The target is a LysR substrate-binding domain-containing protein.

Target sequence: MENGKLDLGIMRAPIYSNELLTTPLFEDPMVIVGPSQVEFNSINFFNESFISFNQKYASEYHRLVINTCNRMGFEPKIVHQSNSMSSILELVAQGLGLAVVPYSTIKQYPHLNLKIMKLEIMDSKTEVILVSNIKSKNSALGEFIACIQKEYIDFNAS

Starting minibinder sequence: MKTLTLVVIIDENGKIKVYKGEEAEKVIKEIAEELGVEEEELDSDFDKQLKIAMKKNPGYQFFVFTFLN

A model of the two together, with the target as the first chain:
């Protein structure tokens, strides 16, 4: 490590490389997002329209969405497929449907008035990972990883 | 739904400082002012955070995370 800086990346799993180490940091759960006035407490998901990514371009994400809904006990009625997260969330904010998205993506669009439903499904998550060079000789990297993991554990325990 | 904002700073000497909740929000404001960017840009996806850090090149590294439970 030169000048106190760590050489690392943070991204969503998975990646495949013989030259990179991946270390899990925390989980990024999938949520259902709807327009600001939606009443999730009384909703019947079988009656709702969903907006998702075009499955041709994002097959793993599409599979995660379908599996998430199936584990909640329904099959989503996907009425529109979009090529961008911004388009999906804009359509949701306009009241044209619901969407299943990773929670962290919503922070990228703070101008949209959205309502979020947390899902209580263990396997409906993306994993946020630290990516580092397998050849890295950086003792501070372990401390960085440990502090994030500890804070996440503490957050979930409280 | 419960959330927590976490800010991790690695200073020029490699010392790690962790801020959470209200302290993290305050630190985000201070970094945004220092770097001449909007707070929302710092509390953004990881690619945007990295681009800002590379462009502005402060003497420290910063990482903003949001936990949801």
């Amino acid at each position: 490590m030169e000048n106190g800086k760590l050489d690392l990346g943070i991204m969503r799993a998975p990646i495949y490389s013989n030259e990179l180490l991946t270390t899990p940091l925390f989980e990024d759960p999938m949520v259902i997002v709807g327009p600001s006035q939606v009443e999730f407490n009384s909703i019947n998901f079988f009656n709702e329209s969903f907006i998702s990514f075009n499955q041709k371009y994002a097959s793993e994400y599409h599979r995660l969405v379908i599996n998430t809904c199936n584990r909640m006990g329904f099959e989503p009625k996907i009425v529109h497929q979009s090529n961008s997260m911004s388009s999906i969330l804009e359509l949701v904010a306009q009241g044209l449907g619901l969407a299943v998205v990773p929670y962290s993506t919503i922070k990228q669009y703070p101008h949209l008035n959205l309502k979020i439903m947390k899902l209580e499904i263990m396997d409906s998550k993306t994993e946020v990972i630290l990516v580092s060079n397998i050849k890295s000789k950086n003792s501070a990297l372990g401390e960085f990883i440990a502090c994030i993991q500890k804070e996440y554990i503490d957050f979930n325990a409280s | 739904m419960k959330t927590l904002t976490l800010v991790v700073i690695i200073d020029e000497n490699g010392k790690i400082k962790v801020y959470k909740g209200e302290e993290a929000e305050k630190v985000i404001k201070e970094i945004a002012e220092e770097l001449g960017v909007e707070e929302e840009e710092l509390d953004s996806d990881f690619d945007k955070q990295l681009k800002i850090a590379m462009k502005k090149n402060p003497g420290y590294q910063f990482f903003v995370f949001t936990f949801l439970n």

Every structure and outcome here is a prediction, with no experiment behind it.

We begin with V18E and Q61E. Binder Val18 rests against target Cys147 and Glu151, while Gln61 touches target Lys5 and hydrogen-bonds to the Leu6 backbone. Is this variant predicted to strengthen or weaken binding? To weaken it, so the starting design remains our reference. Glu18 puts a negative charge beside target Glu151, and Glu61 shifts to target Gly4. Repulsion and the lost hydrogen bond may both contribute.

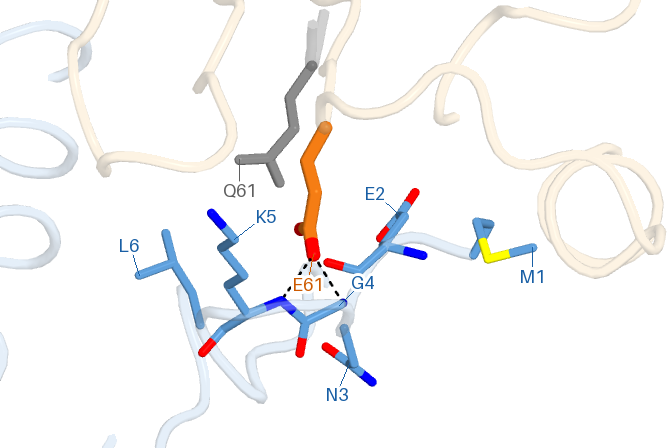
Q61E near target Gly4, Lys5 and Leu6, with the old side chain gray, the new one orange and target residues blue. Dashes in these pictures mark polar contacts in a single prediction; the discussion ignores those that don't recur across predictions.

Next, L4Q changes a binder leucine lying against target Phe155, and Q61A removes the glutamine beside target Lys5 and Leu6. Is this a weaker or stronger partner? Far weaker, by prediction. No reliable pose emerges, so we cannot apportion blame.

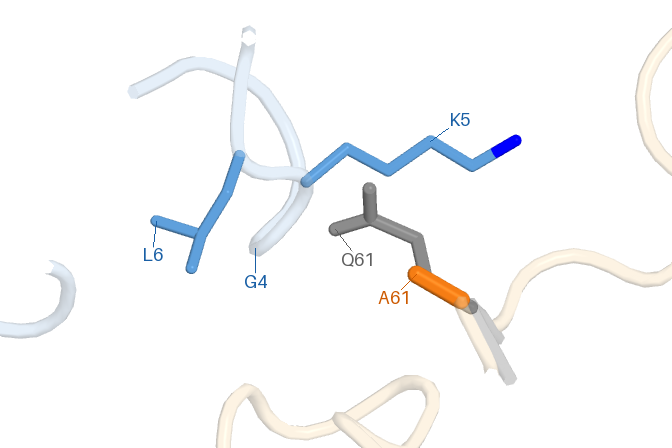
Q61A laid onto the earlier pose, near target Gly4, Lys5 and Leu6.

Now take T66D and N69Y. Binder Thr66 hydrogen-bonds to target Lys107; Asn69 touches target Phe155 and hydrogen-bonds to Asn156 and, through its backbone, Lys118. Should we expect a downgrade? Yes, a steep one. The binder cannot be placed with confidence, and either mutation could be responsible.

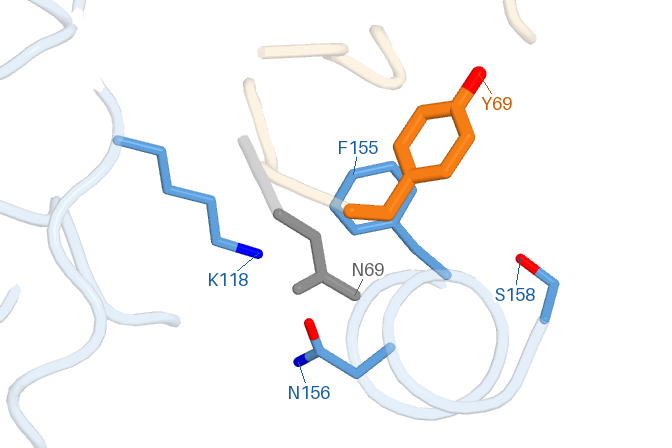
N69Y laid onto the earlier pose, near target Lys118, Phe155, Asn156 and Ser158.

I10L alters binder Ile10, which touches target Leu6 and Phe144. Does it leave predicted binding intact? Yes, essentially untouched, and the reference stays. The leucine meets target Lys5 and Leu6, while binder Asp43 loses its salt bridge to target Lys107. Similar size and greasiness probably make the swap tolerable.

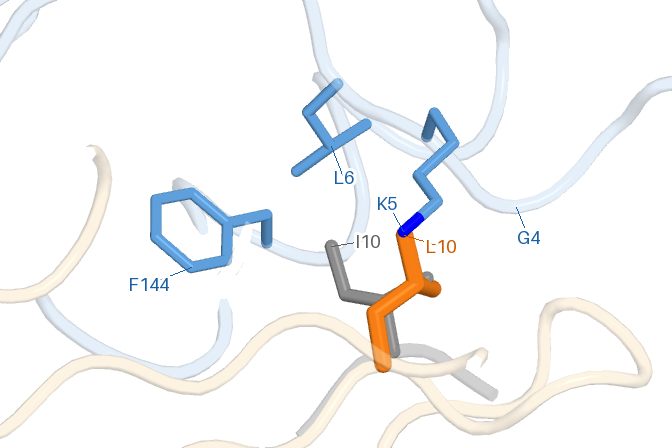
I10L beside target Lys5, Leu6 and Phe144.

Consider N69Y alone, replacing the binder's terminal asparagine beside target Lys118, Phe155 and Asn156. Would ordering it give us a better binder? No, the prediction is far worse, with no dependable pose. This mutation suffices for the damage, perhaps because a bulky ring cannot replace a compact hydrogen-bonding amide.

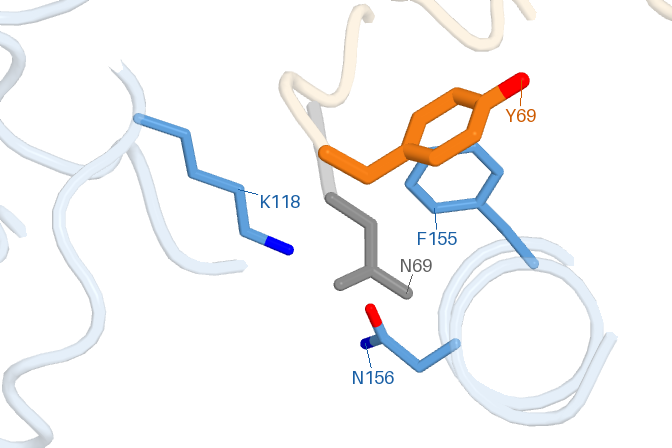
N69Y overlaid on the earlier pose, beside target Lys118, Phe155 and Asn156.

This round pairs G14N with F67A. Binder Gly14 grazes target Gly4 and Ala140, while Phe67 nestles among target Phe26, Glu151, Tyr152 and Phe155. Does predicted binding strengthen or weaken? It weakens greatly, and no convincing complex forms. Removing a ring from an aromatic cluster is the likelier cause, though it is not tested alone.

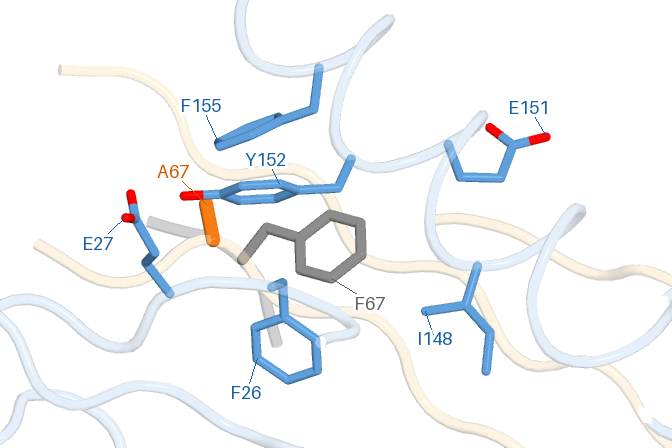
F67A laid onto the earlier pose, among target Phe26, Tyr152 and Phe155.

F46W enlarges a ring on the binder's second helix that contacts target Ile10 and Val128. Is this a weaker or stronger partner? Stronger, as modelled, and it becomes the reference. Trp46 lies against target Lys107 and Pro110, with a backbone-to-backbone hydrogen bond to Gln108. Binder Phe65 also gains target Phe144, so the benefit may come from both the broader ring and a resettled interface.

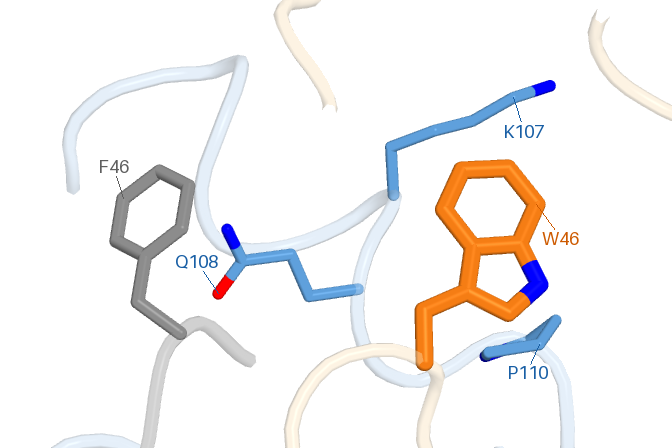
F46W near target Lys107, Gln108 and Pro110, with the old binder laid onto the new pose.

Now come E12N and F63D. Binder Glu12 brushes target Asn3 and Gly4; Phe63, on the third strand, presses against target Leu8, Ile10 and Phe144. Should we call this a downgrade? Yes, a large predicted one, without a trustworthy pose. Burying a charge in that oily patch is probably costly, although E12N may contribute.

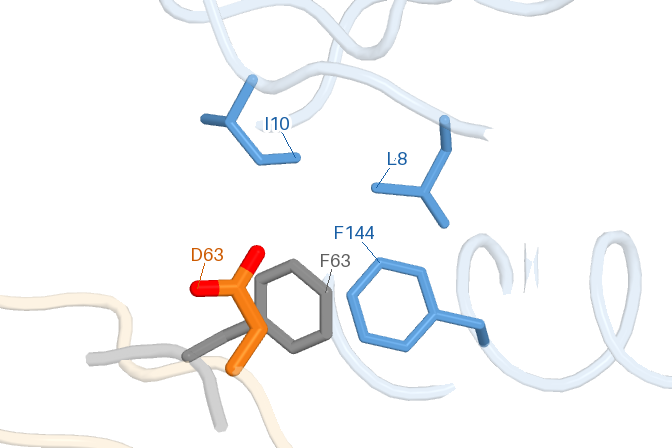
F63D laid onto the earlier pose, against target Leu8, Ile10 and Phe144.

Take T5V with Q61R. Binder Thr5 only skims target Lys107, and Gln61 still holds target Lys5 and Leu6. Does predicted binding survive? Yes, and it improves, so both mutations join the reference. Val5 has no steady target contact, and Arg61 hardly reaches the glutamine's former partners, so local contacts do not explain the gain. Elsewhere, binder Trp46 picks up target Ile10 and Arg12.

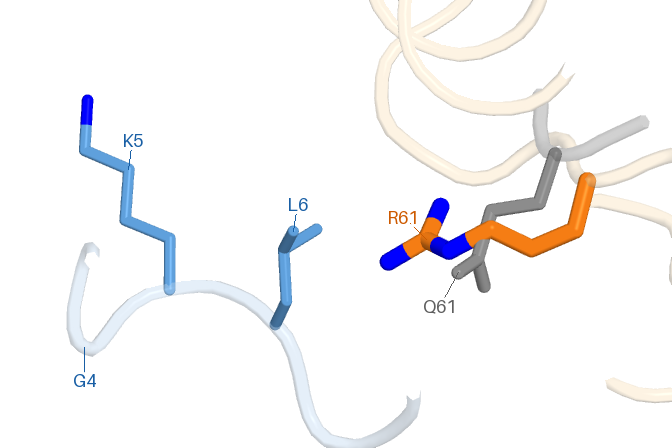
Q61R beside target Gly4, Lys5 and Leu6.

L6M and L68A change two binder leucines: Leu6 touches target Glu151, and Leu68 touches target Pro29 and Tyr103. Would this order buy a better binder? No, a far worse one by prediction, with its placement uncertain. Alanine may leave a gap, but we cannot separate its effect from methionine's.

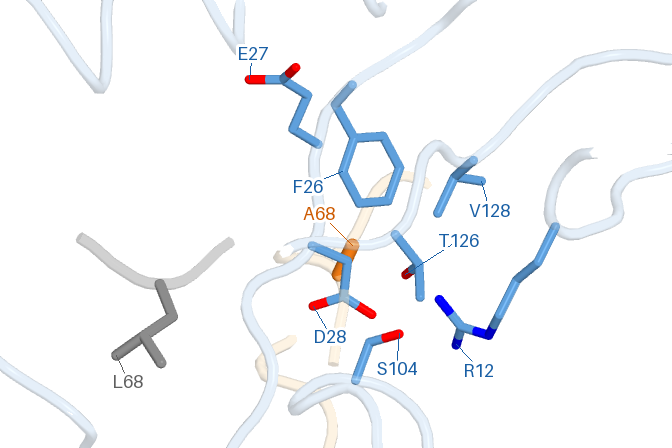
L68A laid onto the earlier pose, near target Phe26, Asp28, Ser104 and Val128.

V8A trims a valine on the binder's first strand that sits against target Phe144. Is it predicted to strengthen or weaken binding? To weaken it sharply, leaving no reliable pose. Even this small loss of hydrocarbon seems to undermine the packing against the target's helix.

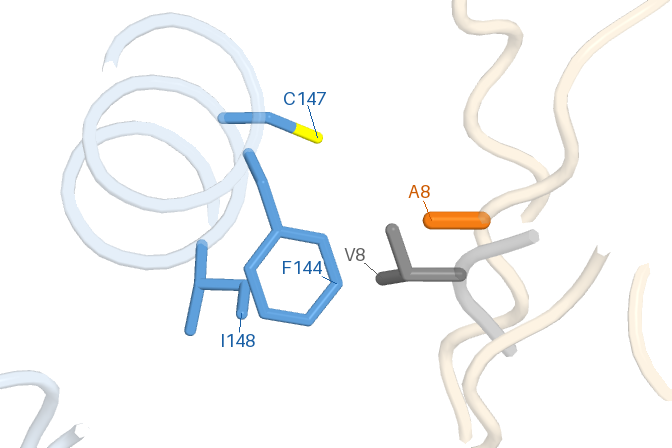
V8A laid onto the earlier pose, facing target Phe144, Cys147 and Ile148.

On the same strand, T3I replaces binder Thr3, which touches target Tyr103. A weaker partner or a stronger one? Much weaker, the prediction says, and the pose is unresolved. The site may need threonine's smaller size or its hydroxyl, but the contacts do not tell us.

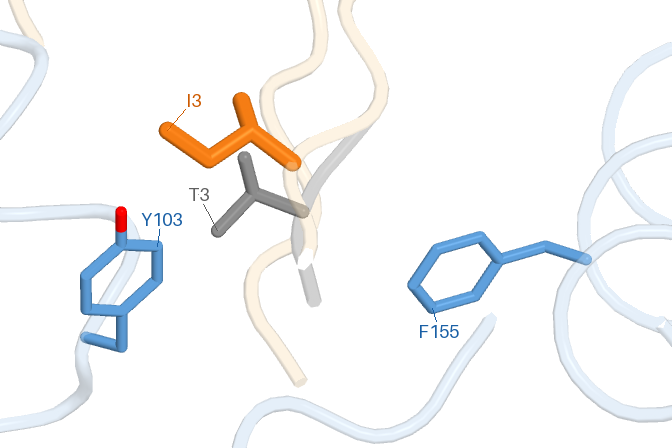
T3I laid onto the earlier pose, near target Tyr103 and Phe155.

Now combine I10L and W46F. Binder Ile10 touches target Phe144, and Trp46 covers target Ile10, Arg12 and Val128. Is this a downgrade from the reference? Yes, a large one, as computed. Leu10 turns to target Leu6, while Phe46 keeps target Ile10 and Val128 but loses Arg12. Since I10L was neutral earlier, the smaller ring is the likelier culprit.

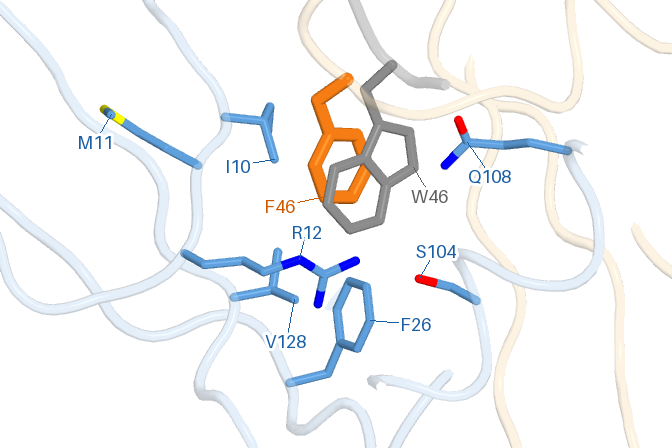
W46F among target Ile10, Met11, Arg12 and Val128.

F67Y and L68Y alter binder Phe67, among target Phe26, Glu151, Tyr152 and Phe155, and binder Leu68, against target Pro29 and Tyr103. Do they leave predicted binding intact? No, they impair it severely, and no credible pose remains. A buried hydroxyl at 67 or extra bulk at 68 could explain it.

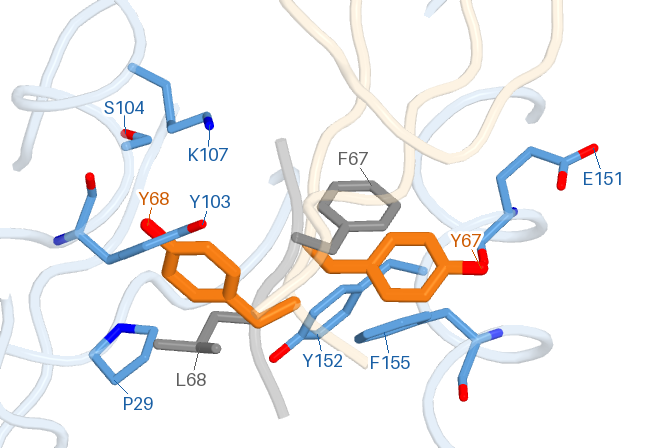
F67Y and L68Y laid onto the earlier pose, near target Pro29, Tyr103, Tyr152 and Phe155.

This round joins I10L to I16V. Both binder isoleucines touch target Phe144, and Ile16 also meets target Glu143. Would ordering the pair give us a better binder? Yes, by prediction, and both are carried forward. Leu10 stays on target Phe144, and Val16 adds target Cys147. Binder Val8, Arg61 and Phe65 gain target Ile148, Leu8 and Leu25 respectively, suggesting that the pair lets the strands seat more closely.

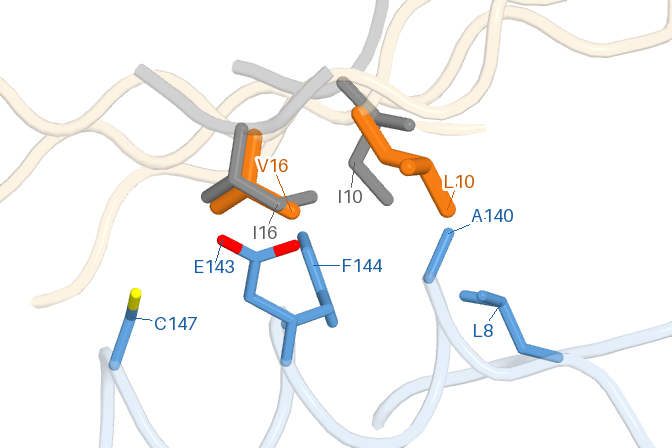
I16V and I10L near target Leu8, Glu143, Phe144 and Cys147.

G59N changes a binder loop glycine with no lasting target contact. Will it strengthen or weaken binding? Neither; predicted binding stays about the same, and we keep the reference. Asn59 merely brushes target Leu6, probably too peripheral a contact to matter.

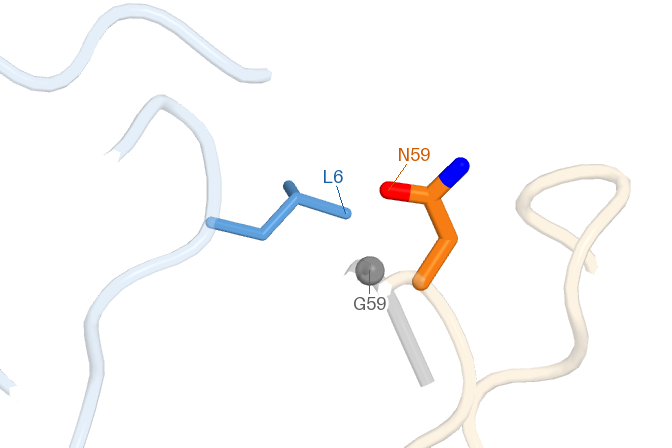
G59N beside target Leu6.

K2R replaces binder Lys2, which rests on target Phe155 and hydrogen-bonds to Ser158. Is this a weaker or stronger partner? Neither, as modelled, so the reference stands. Arg2 still lies on target Phe155 and now bonds to its backbone instead, apparently an even trade between long, positive side chains.

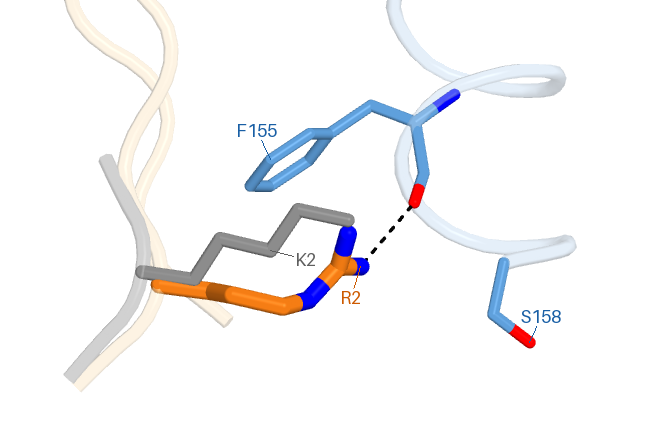
K2R beside target Phe155 and Ser158.

K20Y changes a lysine on the binder's second strand that forms a salt bridge with target Glu151. Should we consider it a downgrade? Yes, a major predicted one, with no secure pose. Tyrosine cannot supply the complementary charge, which is the likely reason.

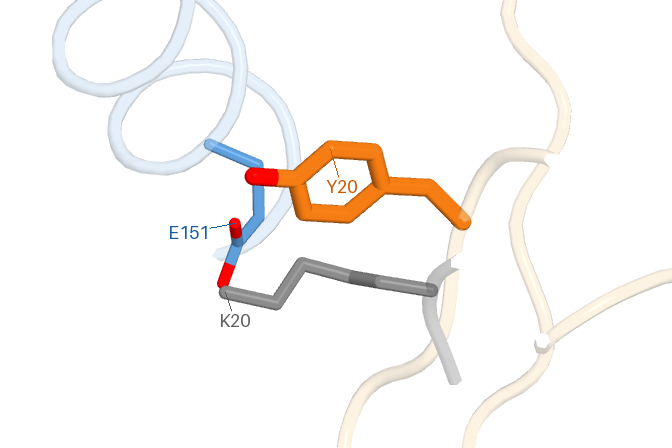
K20Y laid onto the earlier pose, beside target Glu151.

Consider W46Y with L68V. Binder Trp46 now spans target Ile10, Met11, Arg12 and Val128, and Leu68 meets target Pro29 and Tyr103. Does predicted binding hold? No, it suffers badly. Val68 keeps the leucine's partners, but Tyr46 loses target Met11 and Arg12. That echoes phenylalanine and suggests ring size matters, although L68V may share the blame.

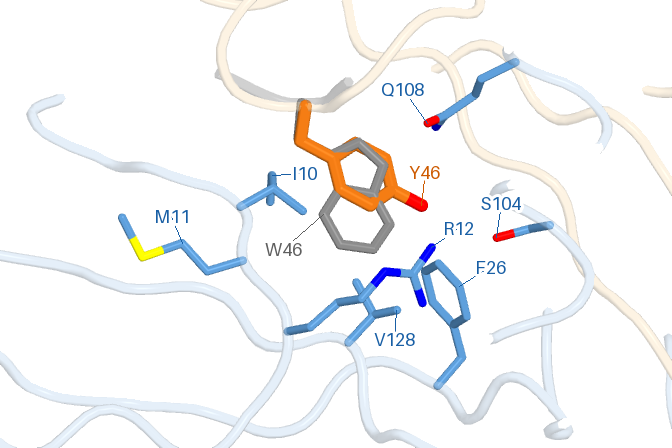
W46Y among target Ile10, Met11, Arg12 and Val128.

The best design carries T5V, I10L, I16V, F46W and Q61R. It is predicted to be far better than the start, with a confidently modelled interface.

Final sequence: MKTLVLVVILDENGKVKVYKGEEAEKVIKEIAEELGVEEEELDSDWDKQLKIAMKKNPGYRFFVFTFLN

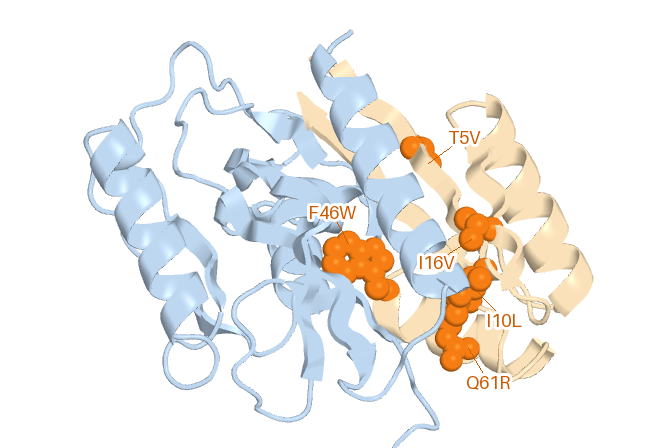
The final complex, with the target pale blue, the binder pale orange and side chains that differ from the start as orange spheres.

So what does this target want? The predictions favor a closely fitted hydrophobic face on the binder's strands. Phe63, Phe65 and Phe67 cover a surface running from target Leu8 and Ile10 through Phe26 to Tyr152 and Phe155. Aliphatic side chains at binder positions 8, 10, 16 and 18 follow the target helix around Phe144 and Cys147, and binder Leu68 meets target Pro29 and Tyr103. At binder position 46, tryptophan is favored over smaller rings, probably for its reach.

Around that core, the predictions favor binder Lys20 opposite target Glu151, threonine at 3, asparagine at 69, and lysine or arginine at 2. They argue against shrinking binder Val8, removing the charge at 20, or adding bulk at 3 or 69. Less certainly, because the mutations came in pairs, they also discourage acidic residues at binder positions 18 and 63, a polar residue at 4, and replacing Phe67 or Leu68.